Scientist: A histidine on a helix of the target, a serine/threonine protein phosphatase from Alphaproteobacteria, lies amid the surface this nanobody is modelled to cover.

The target sequence is MLYVIGDIHGYFDKLMTLMEHCRAHAGTCGERARFVLLGDYVDRGPDSKSVLAYLAGSPPGVEAIRGNHEQMMLNALDDADADVLWRHNGGEETLASYGASTVRGVPDDHLEMLRRLPLFIDDGLRLFVHAGIDPADPAARNAKILLWTRKHPLDAAILPRFIVHGHTPTSDQKPDLRPNRLNLDTGAGYGRALTAGVFNENGKTPLGFIDNAGEYVANCQNCCAPAGYSAQ

The starting nanobody is QVQLQESGGGLVQAGGSLRLSCAASGSIDNIEAYGWYRQAPGKQRELVAHSKIGRPPYYADSVKGRFTISRDNAKNTVYLQMNSLKPEDTAVYYCNAIYYGDDRGYQLYWGQGTQVTVSS

Predicted starting complex, target first:
Amino acid sequence: MLYVIGDIHGYFDKLMTLMEHCRAHAGTCGERARFVLLGDYVDRGPDSKSVLAYLAGSPPGVEAIRGNHEQMMLNALDDADADVLWRHNGGEETLASYGASTVRGVPDDHLEMLRRLPLFIDDGLRLFVHAGIDPADPAARNAKILLWTRKHPLDAAILPRFIVHGHTPTSDQKPDLRPNRLNLDTGAGYGRALTAGVFNENGKTPLGFIDNAGEYVANCQNCCAPAGYSAQ
Amino acid sequence: QVQLQESGGGLVQAGGSLRLSCAASGSIDNIEAYGWYRQAPGKQRELVAHSKIGRPPYYADSVKGRFTISRDNAKNTVYLQMNSLKPEDTAVYYCNAIYYGDDRGYQLYWGQGTQVTVSS
Repeated sequence: MLYVIGDIHGYFDKLMTLMEHCRAHAGTCGERARFVLLGDYVDRGPDSKSVLAYLAGSPPGVEAIRGNHEQMMLNALDDADADVLWRHNGGEETLASYGASTVRGVPDDHLEMLRRLPLFIDDGLRLFVHAGIDPADPAARNAKILLWTRKHPLDAAILPRFIVHGHTPTSDQKPDLRPNRLNLDTGAGYGRALTAGVFNENGKTPLGFIDNAGEYVANCQNCCAPAGYSAQ
Repeated sequence: QVQLQESGGGLVQAGGSLRLSCAASGSIDNIEAYGWYRQAPGKQRELVAHSKIGRPPYYADSVKGRFTISRDNAKNTVYLQMNSLKPEDTAVYYCNAIYYGDDRGYQLYWGQGTQVTVSS
């Protein structure tokens, strides 16, 4: 069972609680949980340090991609204007969680983990990306578009991958499921719920959604992931 | 393009007050944040305050409680009210603006600076 988590923004307790609910749900389906995290681990929230420490420990069954906030944090190392941009976007809260006055006060193993984060994960069915893709050229992998875009394909567009992304908070603070994409940024960084999309290993579209309060909303009837699709 | 024009600097006695203004013009609709920075002779430019639309202002510890950032949207002007001024507040003060592009990332615009001198 695959669980895909939207923008975390320094809410370590929401992340841990949500992952516990996801593992419990996978257990009720007779399956193991694995996770894909969609970026934006830092900034705004109170505990970016603990989120990065968790990821730096290489937790089993957890994959993470880079968000635009991780890129801004990395850019702040060597560029004074980038530091300005980062601090305006919540970098001060990240620094406060480390007790640091500059990004150079962040442990080197945390910074090196951030540098190794990929910009996307492509599993042949789904594309996991922080912000989205270029609707005019869906095969392109331009870093600025993958990290920053707020423009998305029309619902009628046929894509070779189902796009799973965050970055742009949804207007109703709920997952935004479209024919060709899912937005999981439900506004955790703004005090709202942290949300996971629930997927079969070989299914394009989500089975349902779980939030950090443990509320499950099914997208289909009787939709625990049956072992017959996972092929063991 | 964004253009920023600072004004209101000058010479003031310690314990006095000044109000800096920063008038913004050009493509201002996509500005997400304004900030004030300062640079003393021989030092690096440092953050004083920033204001994001829809967020509480942030202040550096050295100015917290003494300085206030505010906006007048009708005039497209950002202010820095500086009270209880100290000689160590002596610097060139710079306004900046952060412009947010859809898929191009951020752009940062700076004003020309205005001198503030606080005499003991």

How should I read the comparisons?

Colleague: The structures and effects on binding are computed, so treat them as plausible estimates rather than measurements. That histidine is target His88. Numbering runs sequentially along each chain, with no antibody scheme. Each mutant is compared with the baseline, the best design so far.

Scientist: Binder Leu108, in CDR3, rests against target Asp81, Val84 and Leu85. Does p.Leu108Asp leave binding unchanged?

Colleague: No, predicted binding drops sharply, and no reliable complex emerges. A carboxylate probably suits neither the greasy Val84 and Leu85 nor the negative Asp81.

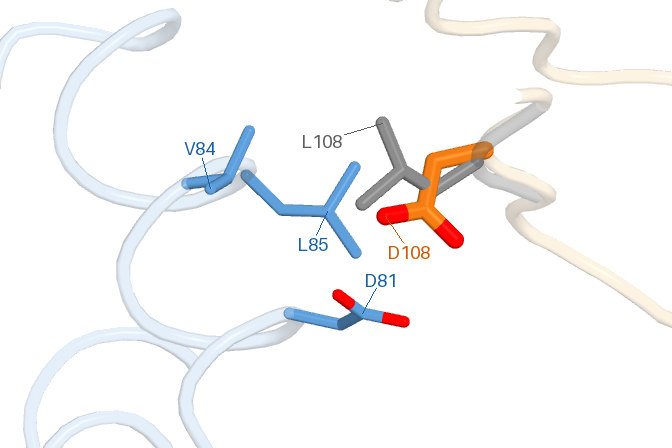
The p.Leu108Asp mutant is laid onto the earlier pose, with the old side chain gray, the new one orange, and target Asp81, Val84 and Leu85 blue. Each close-up shows one of several predicted models, with close polar atoms joined by dashes; a bond that most other predictions lack is treated as absent in the text.

Scientist: Binder Arg55, in CDR2, leans on target Tyr190 and lies near the similarly charged target Arg44. Is p.Arg55Glu harmful or helpful?

Colleague: Neither, it is predicted to be roughly neutral. Glu55 finds no lasting partner. Relief from repulsion may offset the lost packing, or both may matter little.

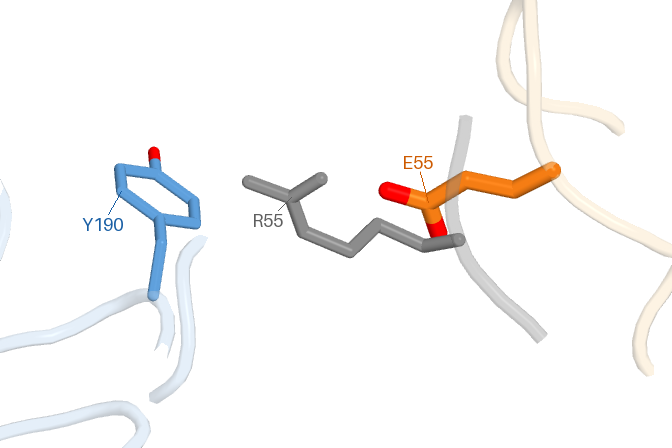
The p.Arg55Glu substitution is shown with target Tyr190.

Scientist: Take that arginine beside Tyr190 again. Which binds more tightly, p.Arg55Pro or the baseline?

Colleague: They look equivalent in the predictions. Proline also makes no consistent contact, suggesting that this design depends little on the arginine.

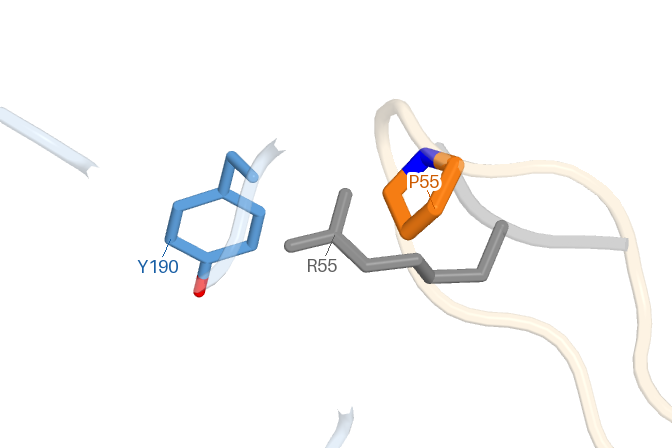
The p.Arg55Pro substitution is shown with target Tyr190.

Scientist: Binder Tyr34, in CDR1, only grazes target His88. Could p.Tyr34Glu give a tighter hold?

Colleague: No, the modelled hold stays similar. Glu34 is just as marginal a contact, which may be why. Elsewhere, binder Lys52 gains a hydrogen bond to target Asn89, and binder Arg55 trades target Tyr190 for a salt bridge with Glu93.

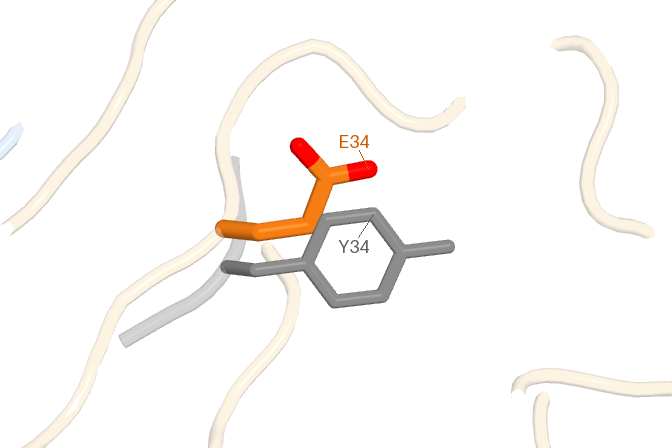
The p.Tyr34Glu substitution is shown, with no target residue close enough to draw.

Scientist: Binder Tyr100, in CDR3, packs against target Trp148 and Arg150 and hydrogen-bonds to Arg150 and His167. Would binding be better or worse after p.Tyr100Trp?

Colleague: It is expected to be similar. Tryptophan keeps the packing without those hydrogen bonds, so aromatic surface may be what counts. Binder Lys52 replaces binder Tyr106 in bonding to target Asn89, and binder Ala33 slips off target His88.

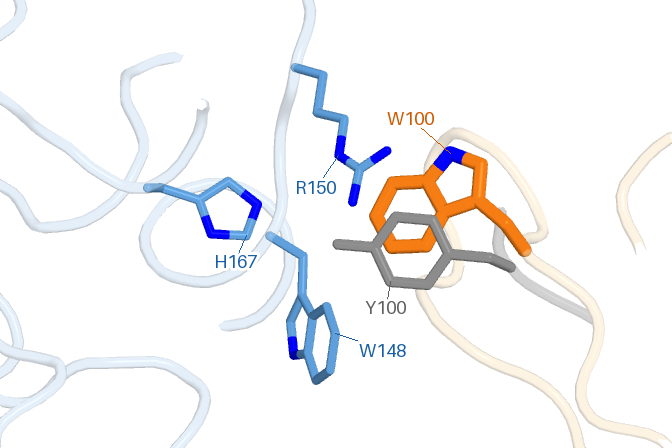
The p.Tyr100Trp substitution is shown with target Trp148, Arg150 and His167.

Scientist: In CDR3, binder Asp103 brushes target Lys144, while Leu108 covers target Asp81, Val84 and Leu85. Is combining p.Asp103Tyr and p.Leu108Tyr a downgrade?

Colleague: Yes, a large predicted downgrade, with no credible binding arrangement. Tyrosine may be too bulky at 108, but the two substitutions cannot be judged separately here.

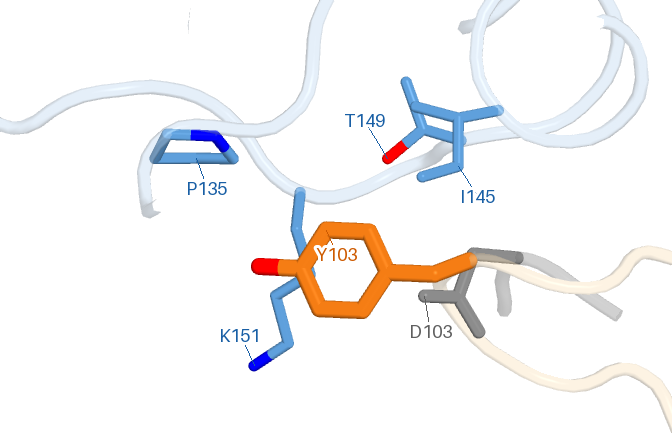
The p.Asp103Tyr substitution is shown with target Pro135, Ile145, Thr149 and Lys151.

Scientist: Binder Gly105, in CDR3, hardly reaches target Trp148. Does p.Gly105Val leave binding unchanged?

Colleague: Yes, predicted binding is about the same, although the nanobody shifts and Val105 has no stable contact. Binder Glu32 and His50 gain hydrogen bonds to target His88 and Glu92, respectively. Packing against target His88, Tyr190 and Arg150 is reduced, so gains and losses may cancel.

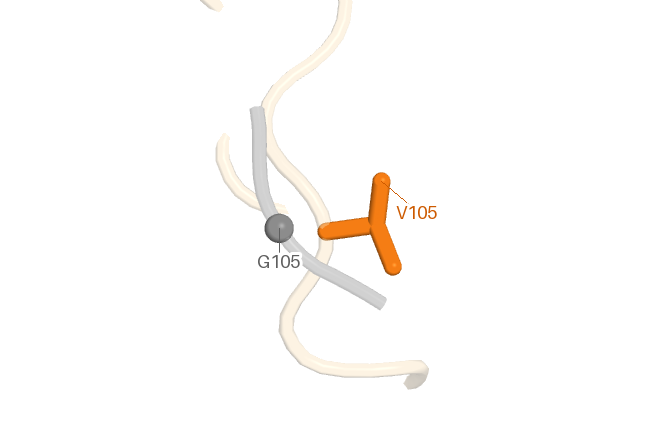
The p.Gly105Val substitution is shown with the old binder laid onto the new pose and no target residue near enough to draw.

Scientist: Binder Gly35, in CDR1, skims target His88, and Asp102, in CDR3, lies against target Lys151. Is p.Gly35Ile with p.Asp102Glu harmful or helpful?

Colleague: Very harmful, by prediction, and the binder has no dependable placement. Isoleucine adds considerable bulk where there was no side chain, so crowding is plausible, though this pair cannot establish the cause.

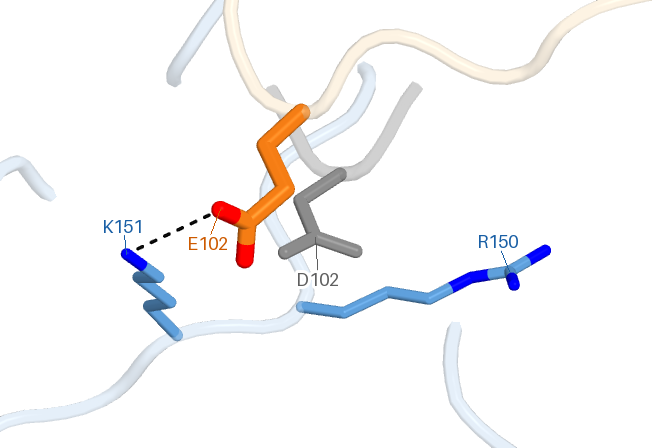
The p.Asp102Glu substitution is shown with target Arg150 and Lys151.

Scientist: Now only that glycine near His88 changes. Which binds more tightly, p.Gly35Ser or the baseline?

Colleague: The baseline, by a wide predicted margin. Even serine leaves no convincing complex. Glycine may leave room for the histidine or allow a necessary backbone shape. Adding a side chain here could therefore explain the previous mutant too.

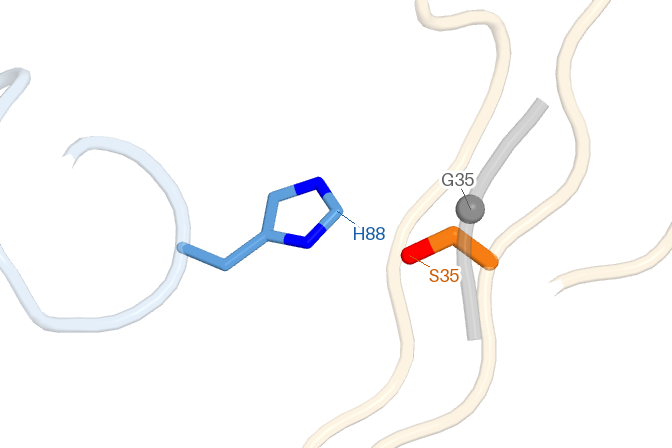
The p.Gly35Ser substitution is shown with target His88.

Scientist: Back to binder Leu108, on target Asp81, Val84 and Leu85. Could p.Leu108Phe tighten the hold?

Colleague: No, the predicted hold is much looser, with no trustworthy docking position. Phenylalanine is hydrophobic too, so shape seems to matter as well as greasiness.

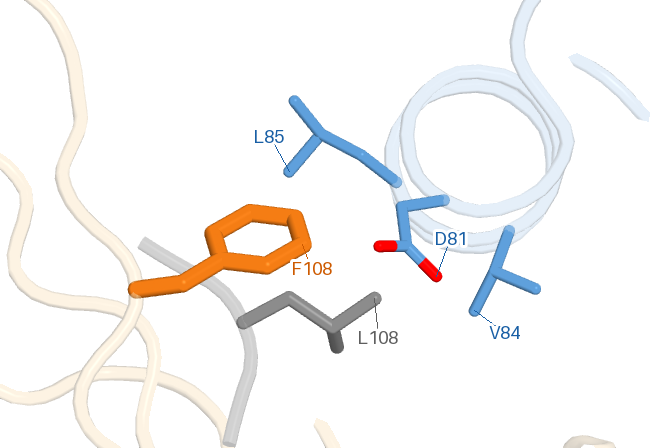
The p.Leu108Phe substitution is shown with target Asp81, Val84 and Leu85.

Scientist: With the same leucine on the same patch, would binding be better or worse after p.Leu108Met?

Colleague: Worse, the predictions suggest. Methionine reaches target Asp81 and Val84 but misses Leu85, and binder Arg55 leaves target Tyr190. An unbranched chain probably fills this spot less well. The starting design remains the baseline.

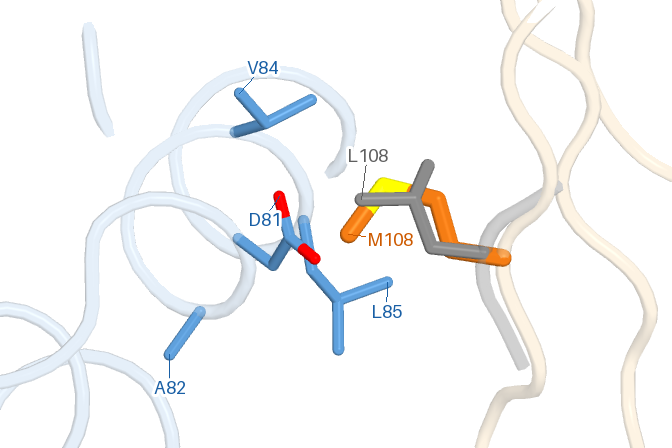
The p.Leu108Met substitution is shown with target Asp81, Ala82, Val84 and Leu85.

Scientist: Binder Lys52, in CDR2, rests on target His88, and binder Asp102 on target Lys151. Is p.Lys52Asn with p.Asp102Glu a downgrade?

Colleague: No, it is a predicted upgrade, and both carry into the baseline. Asn52 hydrogen-bonds to the His88 backbone, while Glu102 adds a salt bridge to Lys151, perhaps through its longer reach. Binder Arg55 swaps target Tyr190 for a salt bridge with Glu93, the backbone of binder Arg104 bonds to target Lys144, and binder Ala33 loses its packing on His88. Neither substitution can take the credit alone.

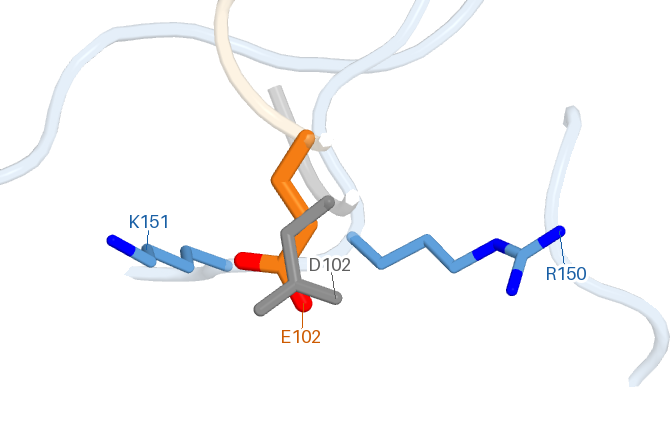
The p.Asp102Glu substitution is shown with target Arg150 and Lys151.

Scientist: Binder Arg55 now pairs with target Glu93, still near target Arg44. Does p.Arg55Phe leave binding unchanged?

Colleague: No, predicted binding goes down. Phe55 merely grazes target Tyr190 and cannot pair with Glu93. Binder Tyr58 leaves target Glu92, and binder Asn52 moves from the His88 backbone to its side chain. Binder Glu102 trades its salt bridge for contacts with target Thr149 and Arg150. Arginine may matter more now that it has an acidic partner, which it lacked when glutamate and proline were tolerated.

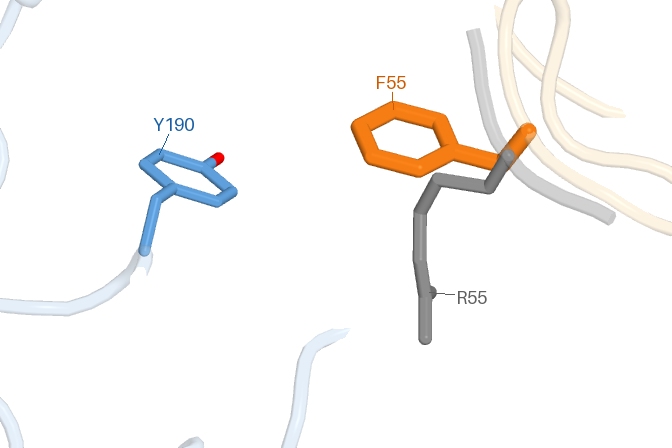
The p.Arg55Phe substitution is shown with target Tyr190 and the old binder laid onto the new pose.

Scientist: Binder Asp103 has only that glancing contact with target Lys144. Is p.Asp103Arg harmful or helpful?

Colleague: Harmful, in the prediction. Arg103 forms a salt bridge with target Asp134, and binder Arg55 settles against target Arg44 and Tyr190. However, binder Glu102 loses its bridge to target Lys151, and binder Arg104 its backbone bond to Lys144. A bulky replacement may disturb this loop, especially a positive one among the target's lysines.

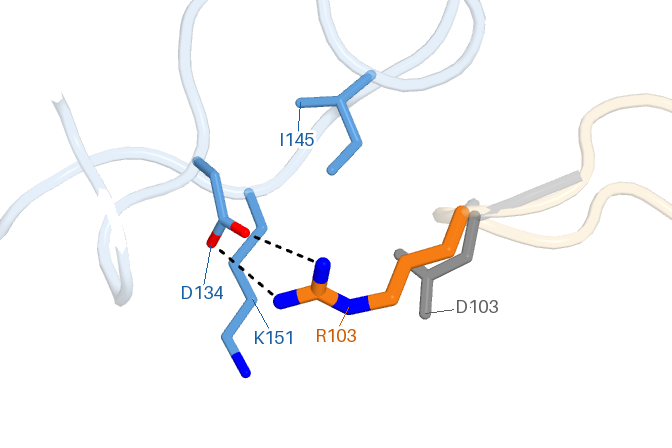
The p.Asp103Arg substitution is shown with target Asp134, Ile145 and Lys151.

Scientist: In this baseline, binder Leu108 still sits on target Asp81, Val84 and Leu85. Which binds more tightly, p.Leu108Met or the baseline?

Colleague: The baseline is predicted to bind far more tightly, and this time methionine yields no reliable complex. That again suggests a need for leucine's shape, although the contacts do not explain the larger penalty.

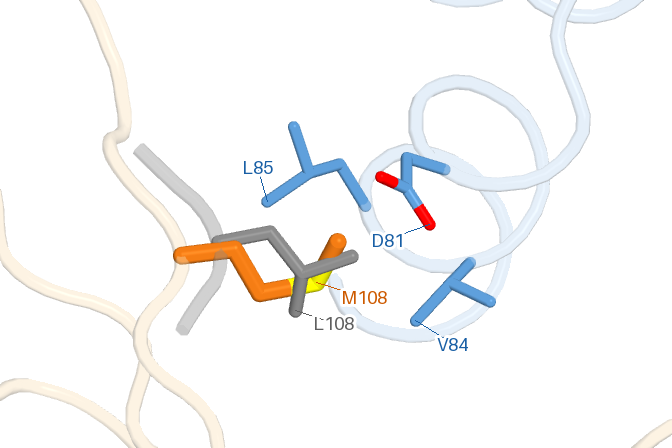
The p.Leu108Met substitution is shown with target Asp81, Val84 and Leu85.

Scientist: Binder Tyr106, in CDR3, packs against target Met72, Leu85, Asn89 and Trp148 and hydrogen-bonds to Asn89. Could p.Tyr106Gln give a tighter hold?

Colleague: Yes, the modelled hold is tighter, and Gln106 joins the baseline. It keeps the Asn89 bond and the Trp148 packing, while binder Asn96 gains a hydrogen bond to target His88. The slimmer amide may let neighbouring residues settle better, despite touching less of the target itself.

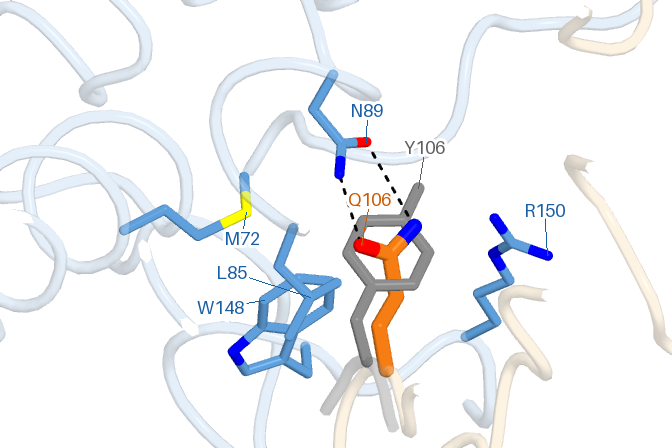
The p.Tyr106Gln substitution is shown with target Met72, Leu85, Asn89, Trp148 and Arg150.

Scientist: Binder Ala33, in CDR1, now only just reaches target His88. Would binding be better or worse after p.Ala33Leu?

Colleague: Better, as predicted, so it is kept. Leu33 packs against the histidine, probably filling space that alanine leaves open. Binder Ile53 also gains contact with target Tyr190, although binder Asn52 loses its bond to the His88 backbone.

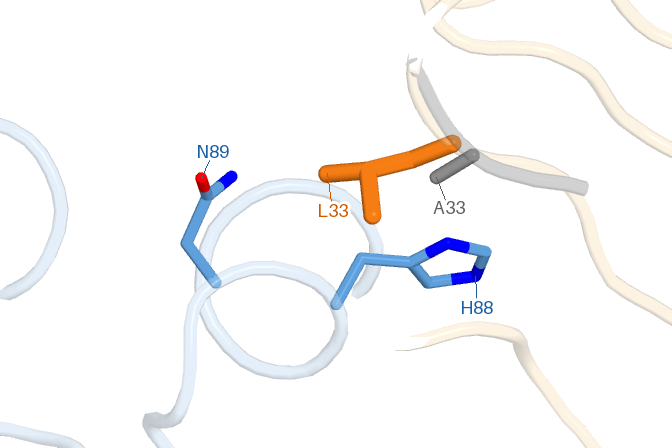
The p.Ala33Leu substitution is shown with target His88 and Asn89.

Scientist: Which design comes out best overall?

Colleague: The one carrying p.Ala33Leu, p.Lys52Asn, p.Asp102Glu and p.Tyr106Gln. It is predicted to bind far better than the starting nanobody, with a confidently modelled interface.

Its sequence is QVQLQESGGGLVQAGGSLRLSCAASGSIDNIELYGWYRQAPGKQRELVAHSNIGRPPYYADSVKGRFTISRDNAKNTVYLQMNSLKPEDTAVYYCNAIYYGEDRGQQLYWGQGTQVTVSS

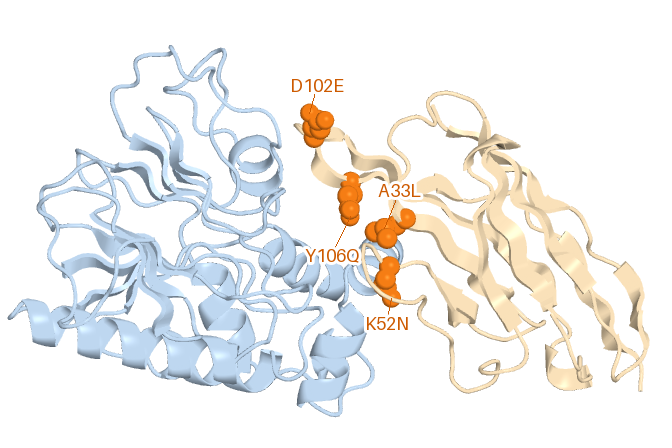
The whole final complex shows the target in pale blue, the binder in pale orange, and the side chains that differ from the start as orange spheres.

Scientist: What does this target want from a binder?

Colleague: The predictions favor surrounding target His88 closely. Binder Leu33, His50 and Ile98 pack around it, Asn96 supplies a hydrogen bond, and Gly35 stays free of a side chain. On the neighbouring Asp81, Val84 and Leu85 patch, they favor leucine at binder position 108, with framework Tyr37 and Trp110 also covering Val84.

Target Trp148 and Arg150 suit an aromatic residue at binder position 100, either tyrosine or tryptophan. At 106, glutamine is preferred to tyrosine for bonding to target Asn89. Acidic residues at binder positions 102 and 103 complement target Lys151, with Asp103 making the salt bridge in the final model. Binder Asn52 is favored together with Glu102, though its own contribution is uncertain, and binder Arg55 appears worth keeping once it pairs with target Glu93.

Binder positions 34 and 105 tolerate the substitutions tried. The predictions argue against a side chain at 35, an acidic, aromatic or unbranched replacement at 108, arginine at 103, and phenylalanine at 55.